Researcher: The target is a putative pterin-4-alpha-carbinolamine dehydratase, and the site is a helical face beside a strand.

The target sequence is: MSRVEPLSREAIEAALAELPGWTYADDRLQKTYTFGSFREAVSFIVRIAFEAEQLNHHPELHNVYNRVTLALTTHAAGNRVTARDVELARAIERIAWVK

The starting nanobody is: EVQLVESGGGLVQPGGSLRLSCAASGRSISSVYVAWYRQAPGKGRELVAGILVDDDLIYADSVKGRFTISRDNAKNTLYLQMNSLRPEDTAVYYCAALRLRPTPKPTDGSGIHFYWGQGTLVTVSS

Computed backbone of the complex, before any changes:
């Protein structure tokens, strides 16, 4: 299965059912995480960076103090959501869960 | 700029040990986040071990209990001690440094900068 193919809306909605707090809009999967401190937010960002590099798929990331907003889309698919974005979201949730 | 040079790779029998070194220059290793990755033939690059905030250590499940990441700030060097090596540990091992840079807008990771060494080959074979 090609990971560069855009997912149908039905496939995206099915994936979101297993991804608490993630939303789909504007051709992106998005979630904001809030931590108890800036230090905790930075630790999360570093872990995501290591995982994203392993997957060779990287999020858009915005950090303001203790908040981290992630937006996932696949540029090679015309800035559409693909299975690669879902895979990355699952990996990020595993990082956040083990916190 | 951070420059990274790995050494210590080689041929080793199953059950053997190797210690990899990564000499850093251009910036103190204490001012960046560091990790070892590996890439087996025909496979994607895999995170092996990393040193995070406050020297918190992470390891891939496949190497826990066998590999130890450490650093020597005085020598500006990162290490990977690999014990109980298996044929599936055969790969090119890469030293990586991660530097975070603030960005005013969300971008495709433009505030996250990775620096890579050229890699050192580890072959585990009888």
């Amino acid at each position: 299965m090609s990971r560069v193919e855009p997912l149908s809306r039905e496939a995206i909605e099915a994936a979101l059912a297993e991804l608490p707090g993630w939303t789909y809009a504007d051709d992106r999967l998005q979630k904001t995480y809030t931590f108890g401190s800036f230090r905790e937010a930075v630790s999360f960002i570093v872990r995501i960076a290591f995982e994203a590099e392993q997957l060779n798929h990287h999020p858009e990331l915005h950090n303001v103090y203790n908040r981290v907003t992630l937006a996932l889309t696949t540029h090679a698919a015309g800035n559409r959501v693909t299975a690669r974005d879902v895979e990355l979201a699952r990996a990020i949730e595993r990082i956040a869960w083990v916190k | 700029e951070v420059q990274l040079v790995e050494s210590g790779g080689g041929l080793v029998q199953p059950g053997g040990s190797l210690r990899l070194s990564c000499a850093a220059s251009g910036r103190s290793i204490s001012s960046v986040y560091v990790a070892w990755y590996r890439q087996a033939p025909g496979k994607g690059r895999e995170l092996v071990a990393g040193i995070l905030v406050d020297d918190d250590l992470i390891y891939a499940d496949s190497v826990k209990g066998r590999f130890t990441i450490s650093r020597d700030n005085a020598k500006n060097t990162l290490y990977l001690q690999m014990n109980s090596l298996r044929p599936e540990d055969t790969a090119v091992y890469y030293c990586a440094a991660l530097r975070l840079r603030p960005t005013p807008k969300p971008t495709d990771g433009s505030g996250i900068h990775f620096y890579w060494g050229q890699g050192t080959l580890v072959t585990v074979s009888s």

How do they meet?

Modeller: Every structure and binding outcome here is computed, not measured. The nanobody's Ala35, Leu47, Leu52, Leu98 and Phe114 surround target Phe50, while its Tyr33 rests on target Val46. Mutations are always in the nanobody, and the residues it contacts are the target's.

Researcher: What comes of Pro102 to Phe and Thr107 to Leu, in CDR3?

Modeller: Predicted affinity is higher, so this becomes the working design. Pro102 had no lasting contact, whereas Phe102 lies against Phe38 and Val42. Thr107 grazed Glu60 and Leu61; Leu107 meets Ile45, Leu61 and Asn63, pairing backbones with Asn63. Added hydrophobic burial may help, though neither mutation is isolated.

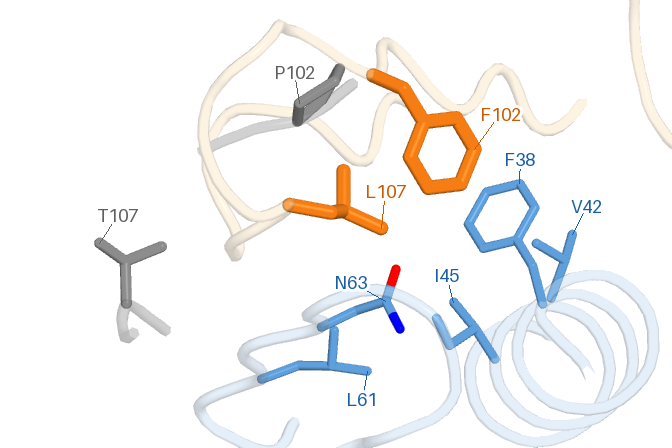
Pro102 to Phe and Thr107 to Leu by target Phe38, Ile45 and Asn63, with old side chains gray, new ones orange and target residues blue. These views use one predicted model apiece and draw its polar contacts as dashes; some don't hold up in repeat predictions, and the text doesn't count them.

Researcher: And Tyr33 to Phe with Ala35 to Ile, in CDR1?

Modeller: They are predicted to destabilize the complex greatly. Tyr33 touched Val46 and Ala35 touched Phe50, but now no reliable pose emerges. Isoleucine may crowd Phe50, or the lost hydroxyl may matter.

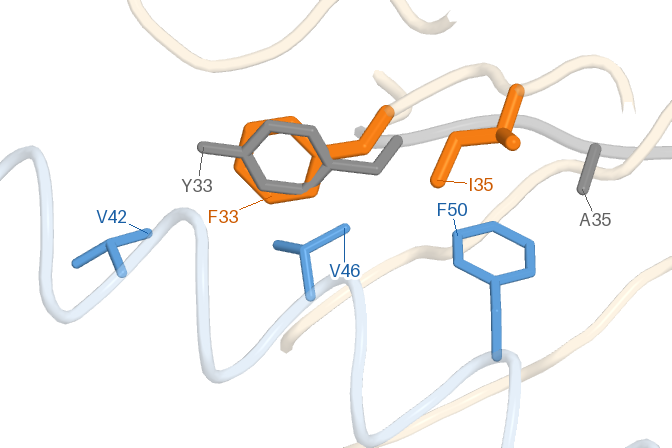
Tyr33 to Phe and Ala35 to Ile near target Val46 and Phe50.

Researcher: What about Tyr33 to Phe with Ala35 to Asp?

Modeller: Predicted affinity is far lower, and the pose is uncertain. Burying a charge against Phe50 could be costly, though both designs also share Phe33.

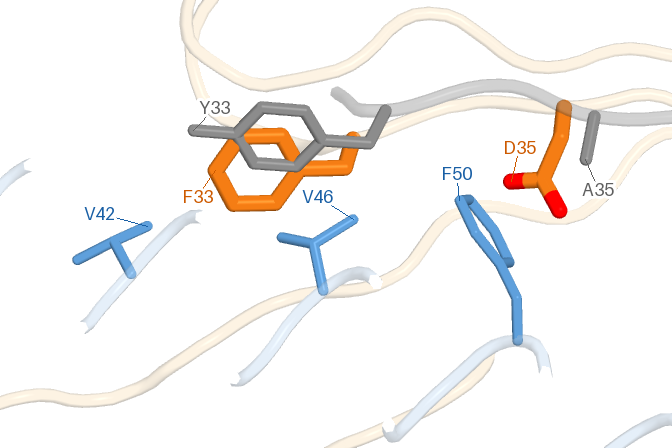
Tyr33 to Phe and Ala35 to Asp near target Val46 and Phe50.

Researcher: Tyr33 to Val, Phe102 to Trp and Leu107 to Ile?

Modeller: This is expected to be a much weaker binder. Val33 keeps Val46 and adds Phe50, but Trp102 leaves Phe38 and Val42, only brushing Asn63. Ile107 retains the backbone bond without leucine's packing. Both CDR3 residues remain hydrophobic, so shape may matter.

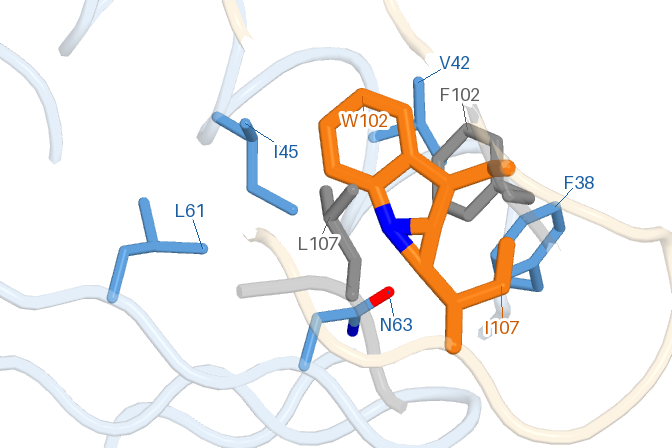
Phe102 to Trp and Leu107 to Ile by target Phe38, Ile45 and Asn63.

Researcher: How about Phe102 to Gly with Pro106 to Asn?

Modeller: The pair is predicted to be tolerated, without gain, so the working design stays. Gly102 gives up Phe38 and Val42, and Asn106 trades packing on Val64 for a faint touch of Asn63. Phe102's contacts therefore seem dispensable, at least alongside Asn106.

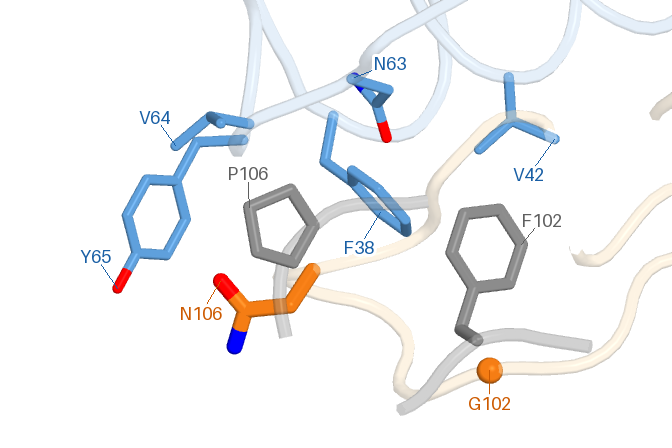
Phe102 to Gly and Pro106 to Asn by target Phe38, Val42 and Val64.

Researcher: Tyr33 to Lys with Phe102 to Asp?

Modeller: That is predicted to be very damaging. Lys33 still reaches Val46, while Asp102 loses Phe38 and Val42. Since Gly102 shed those contacts too, the likelier causes are charge beside a hydrophobic surface or the missing tyrosine ring.

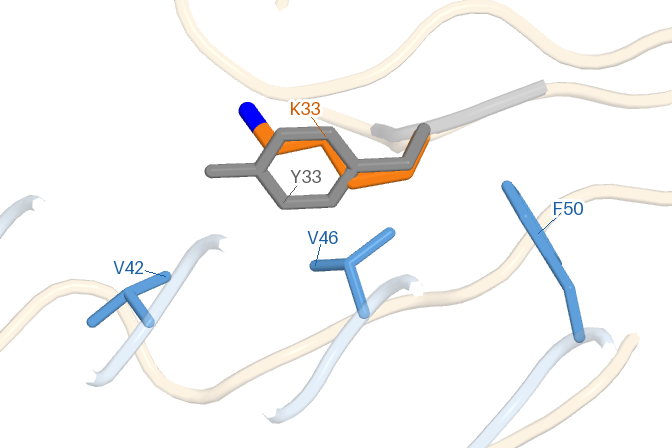
Tyr33 to Lys beside target Val42, Val46 and Phe50.

Researcher: What do Tyr33 to Trp and Leu98 to Ile do?

Modeller: Predicted affinity falls sharply, with no dependable pose. Leu98 nestled against Val46, Ala49 and Phe50, sharing Val46 with Tyr33. A larger ring or an earlier branch may fit poorly there.

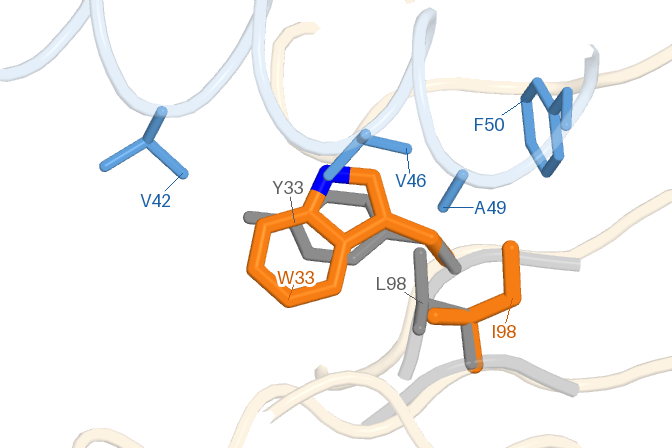
Tyr33 to Trp and Leu98 to Ile by target Val46, Ala49 and Phe50.

Researcher: And Ala35 to Gln with Leu98 to Gln?

Modeller: They are predicted to destabilize the complex severely, leaving its arrangement unclear. Both original residues touched Phe50, where polar amides would probably lack hydrogen-bond partners.

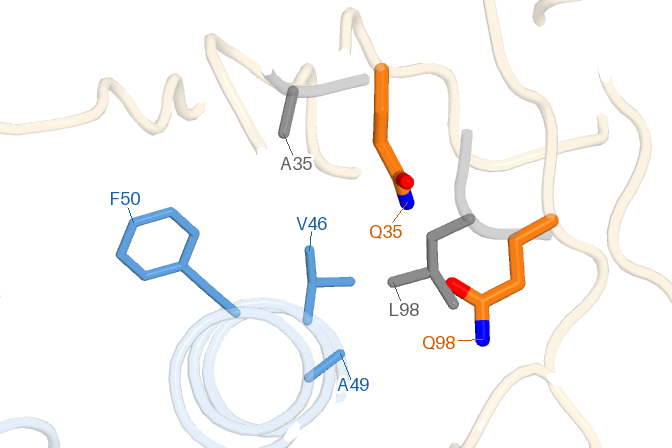
Ala35 to Gln and Leu98 to Gln by target Val46, Ala49 and Phe50.

Researcher: Ile58 to Trp, Phe102 to Leu and Phe114 to Val?

Modeller: A far weaker binder is expected, with no trustworthy pose. Ile58 contacted Arg47, Phe102 met Phe38 and Val42, and Phe114 covered Ala49, Phe50 and Glu53. Valine may be too small for that patch, or tryptophan too bulky near Arg47.

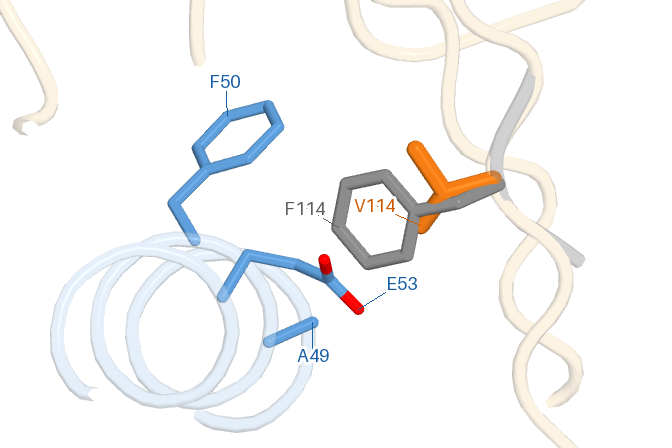
Phe114 to Val, overlaid on the earlier pose, by target Ala49, Phe50 and Glu53.

Researcher: What about Val34 to Met, Lys105 to Arg and Pro106 to Tyr?

Modeller: Together they are predicted to stabilize the complex greatly, and all join the working design. Met34 skims Phe50 as valine did. Arg105 lies against Tyr65, where lysine had no persistent partner, and Tyr106 keeps proline's contact with Val64. Arginine's flat guanidinium suits aromatic rings, but the contacts hardly explain so large a gain, especially as nanobody Ile58 and Ile112 lose packing.

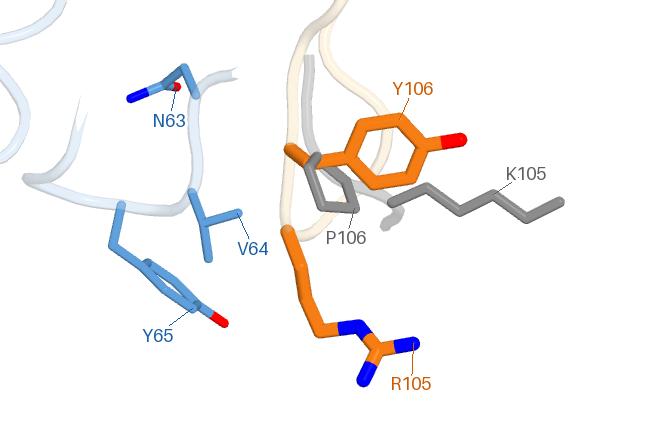
Lys105 to Arg and Pro106 to Tyr beside target Asn63, Val64 and Tyr65.

Researcher: Tyr33 to Arg with Leu100 to Asp?

Modeller: Predicted affinity is much lower, and no convincing pose forms. In the working design, Tyr33 touches Val46 and Phe50, and Leu100 touches Ile45. These nonpolar partners probably accommodate charges poorly.

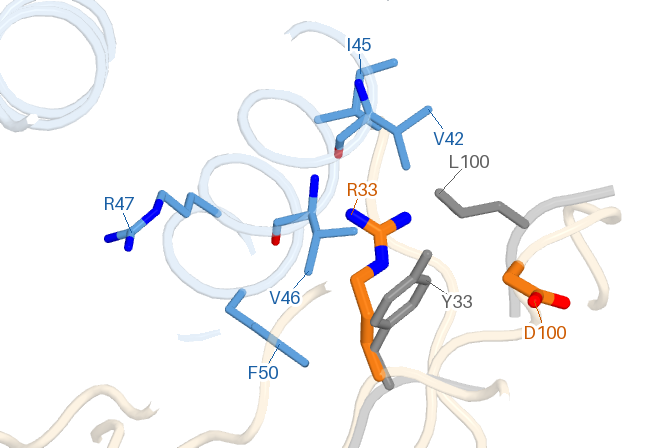
Tyr33 to Arg and Leu100 to Asp, overlaid on the earlier pose, by target Ile45, Val46 and Phe50.

Researcher: Leu52 to Asp, Leu98 to Phe and Leu107 to Ile?

Modeller: The set is predicted to be highly damaging, with the pose unresolved. Leu52 met Arg47 and Phe50, Leu98 met Val46, Ala49 and Phe50, and Leu107 met Ile45 and Asn63. Charge or bulk near Phe50 may be responsible, as may the altered branching at 107.

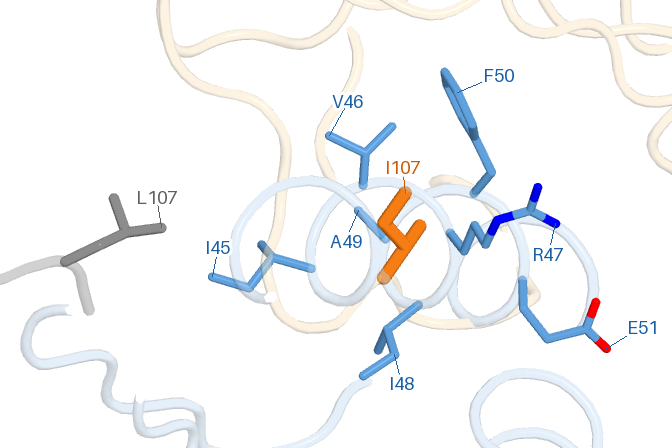
Leu107 to Ile, overlaid on the earlier pose, with target Ile45 through Glu51.

Researcher: How do Pro104 to Leu, Arg105 to His and Leu107 to Thr fare?

Modeller: This is expected to bind far more weakly. Previously unengaged, position 104 takes over the backbone bond to Asn63. His105 leaves Tyr65 to hydrogen-bond with Glu60 and His62, nanobody Tyr106 moves from Val64 to Leu61, and Thr107 loses Ile45 and Asn63. The loop seems to slip along the strand, and its new bonds apparently do not compensate.

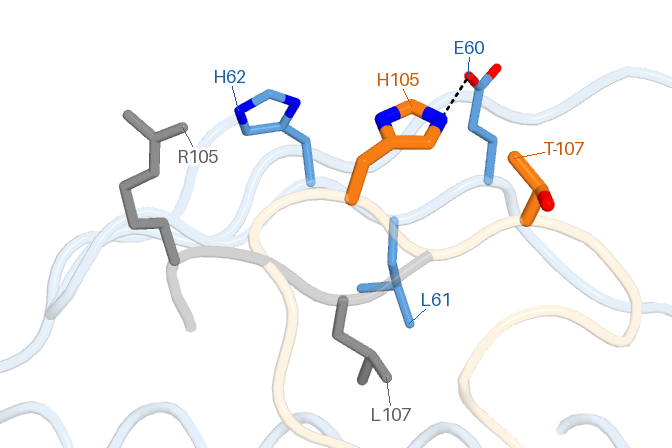
Arg105 to His and Leu107 to Thr by target Glu60, Leu61 and His62, with the old binder overlaid on the new pose.

Researcher: And Val53 to Gln with Gly109 to Asn?

Modeller: They are predicted to be advantageous, and both are carried forward. In CDR2, Gln53 gives up valine's contacts with Arg39, Val42 and Ser43, while neighbouring Leu52 shifts from Phe50 to Ser43 and Val46. Gly109 only grazed Leu61; Asn109 hydrogen-bonds to the backbones of Pro59 and Leu61 and rests on Glu60. That anchoring plausibly helps, though the CDR2 rearrangement could too.

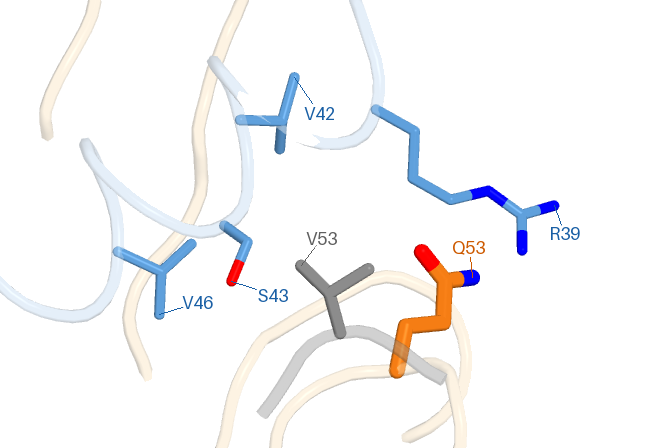
Val53 to Gln near target Arg39, Val42, Ser43 and Val46.

Researcher: Tyr33 to Pro, Met34 to Val and Asn109 to Ser?

Modeller: Predicted affinity drops steeply, and the pose moves. Pro33 loses Val46, Val34 no longer skims Phe50, and Ser109 exchanges asparagine's contacts for a backbone bond with Thr32. Proline may distort CDR1, or losing the asparagine may release CDR3.

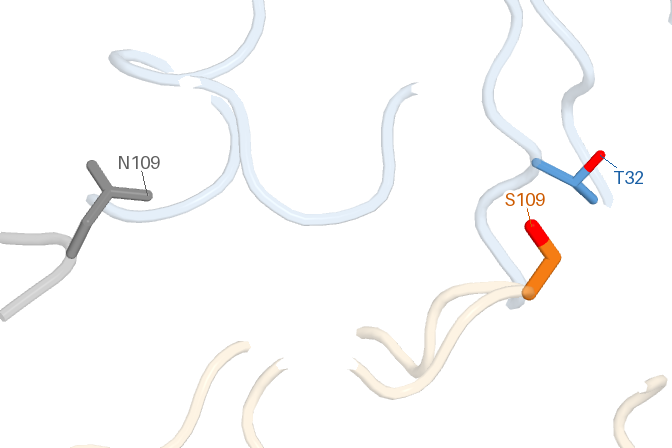
Asn109 to Ser near target Thr32, with the old binder overlaid on the new pose.

Researcher: What about Tyr106 to Ser with Asp108 to Ser?

Modeller: Predicted affinity is essentially unchanged, so the working design stands. Ser106 still contacts Val64, while Ser108 only brushes Leu61 and His62, where aspartate packed against His62. Neither the ring nor the charge appears essential.

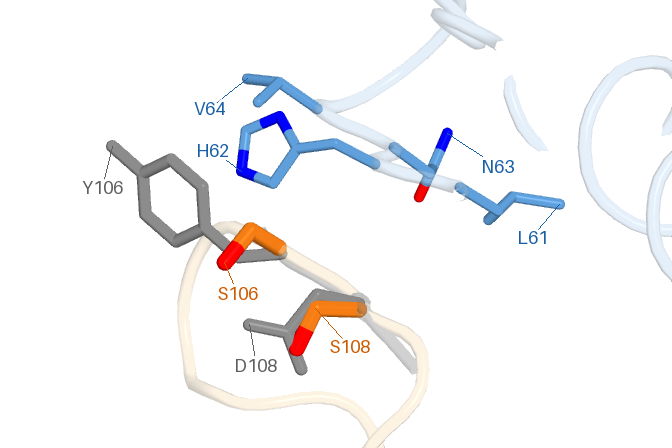
Tyr106 to Ser and Asp108 to Ser beside target Leu61 through Val64.

Researcher: Which design is best overall?

Modeller: The one carrying Met34, Gln53, Phe102, Arg105, Tyr106, Leu107 and Asn109, which is expected to be a much stronger binder than the starting nanobody.

Its sequence is: EVQLVESGGGLVQPGGSLRLSCAASGRSISSVYMAWYRQAPGKGRELVAGILQDDDLIYADSVKGRFTISRDNAKNTLYLQMNSLRPEDTAVYYCAALRLRFTPRYLDNSGIHFYWGQGTLVTVSS

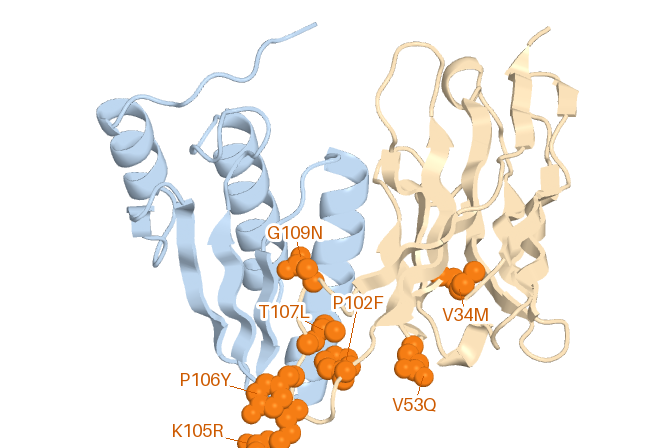
The final complex, with the target pale blue, the binder pale orange and side chains that differ from the start as orange spheres.

Researcher: What does this target want from a binder?

Modeller: The predictions favor a close, largely hydrophobic fit around target Val46, Ala49 and Phe50. The nanobody supplies aromatic Tyr33 and Phe114, small Ala35 and aliphatic Leu98, with its Leu100 on target Ile45. Along the strand, they favor Leu107 touching Ile45 and pairing with Asn63, Arg105 at Tyr65, and Asn109 bonding to the backbones of Pro59 and Leu61. Nanobody positions 102, 106 and 108 appear able to take smaller residues.

They disfavor charged or polar substitutions against the hydrophobic face, extra bulk around target Phe50, and shifting CDR3 along the strand. Every design replacing nanobody Tyr33 or Leu98 has far lower predicted affinity, but the mutations always come in groups, so individual roles remain inferences.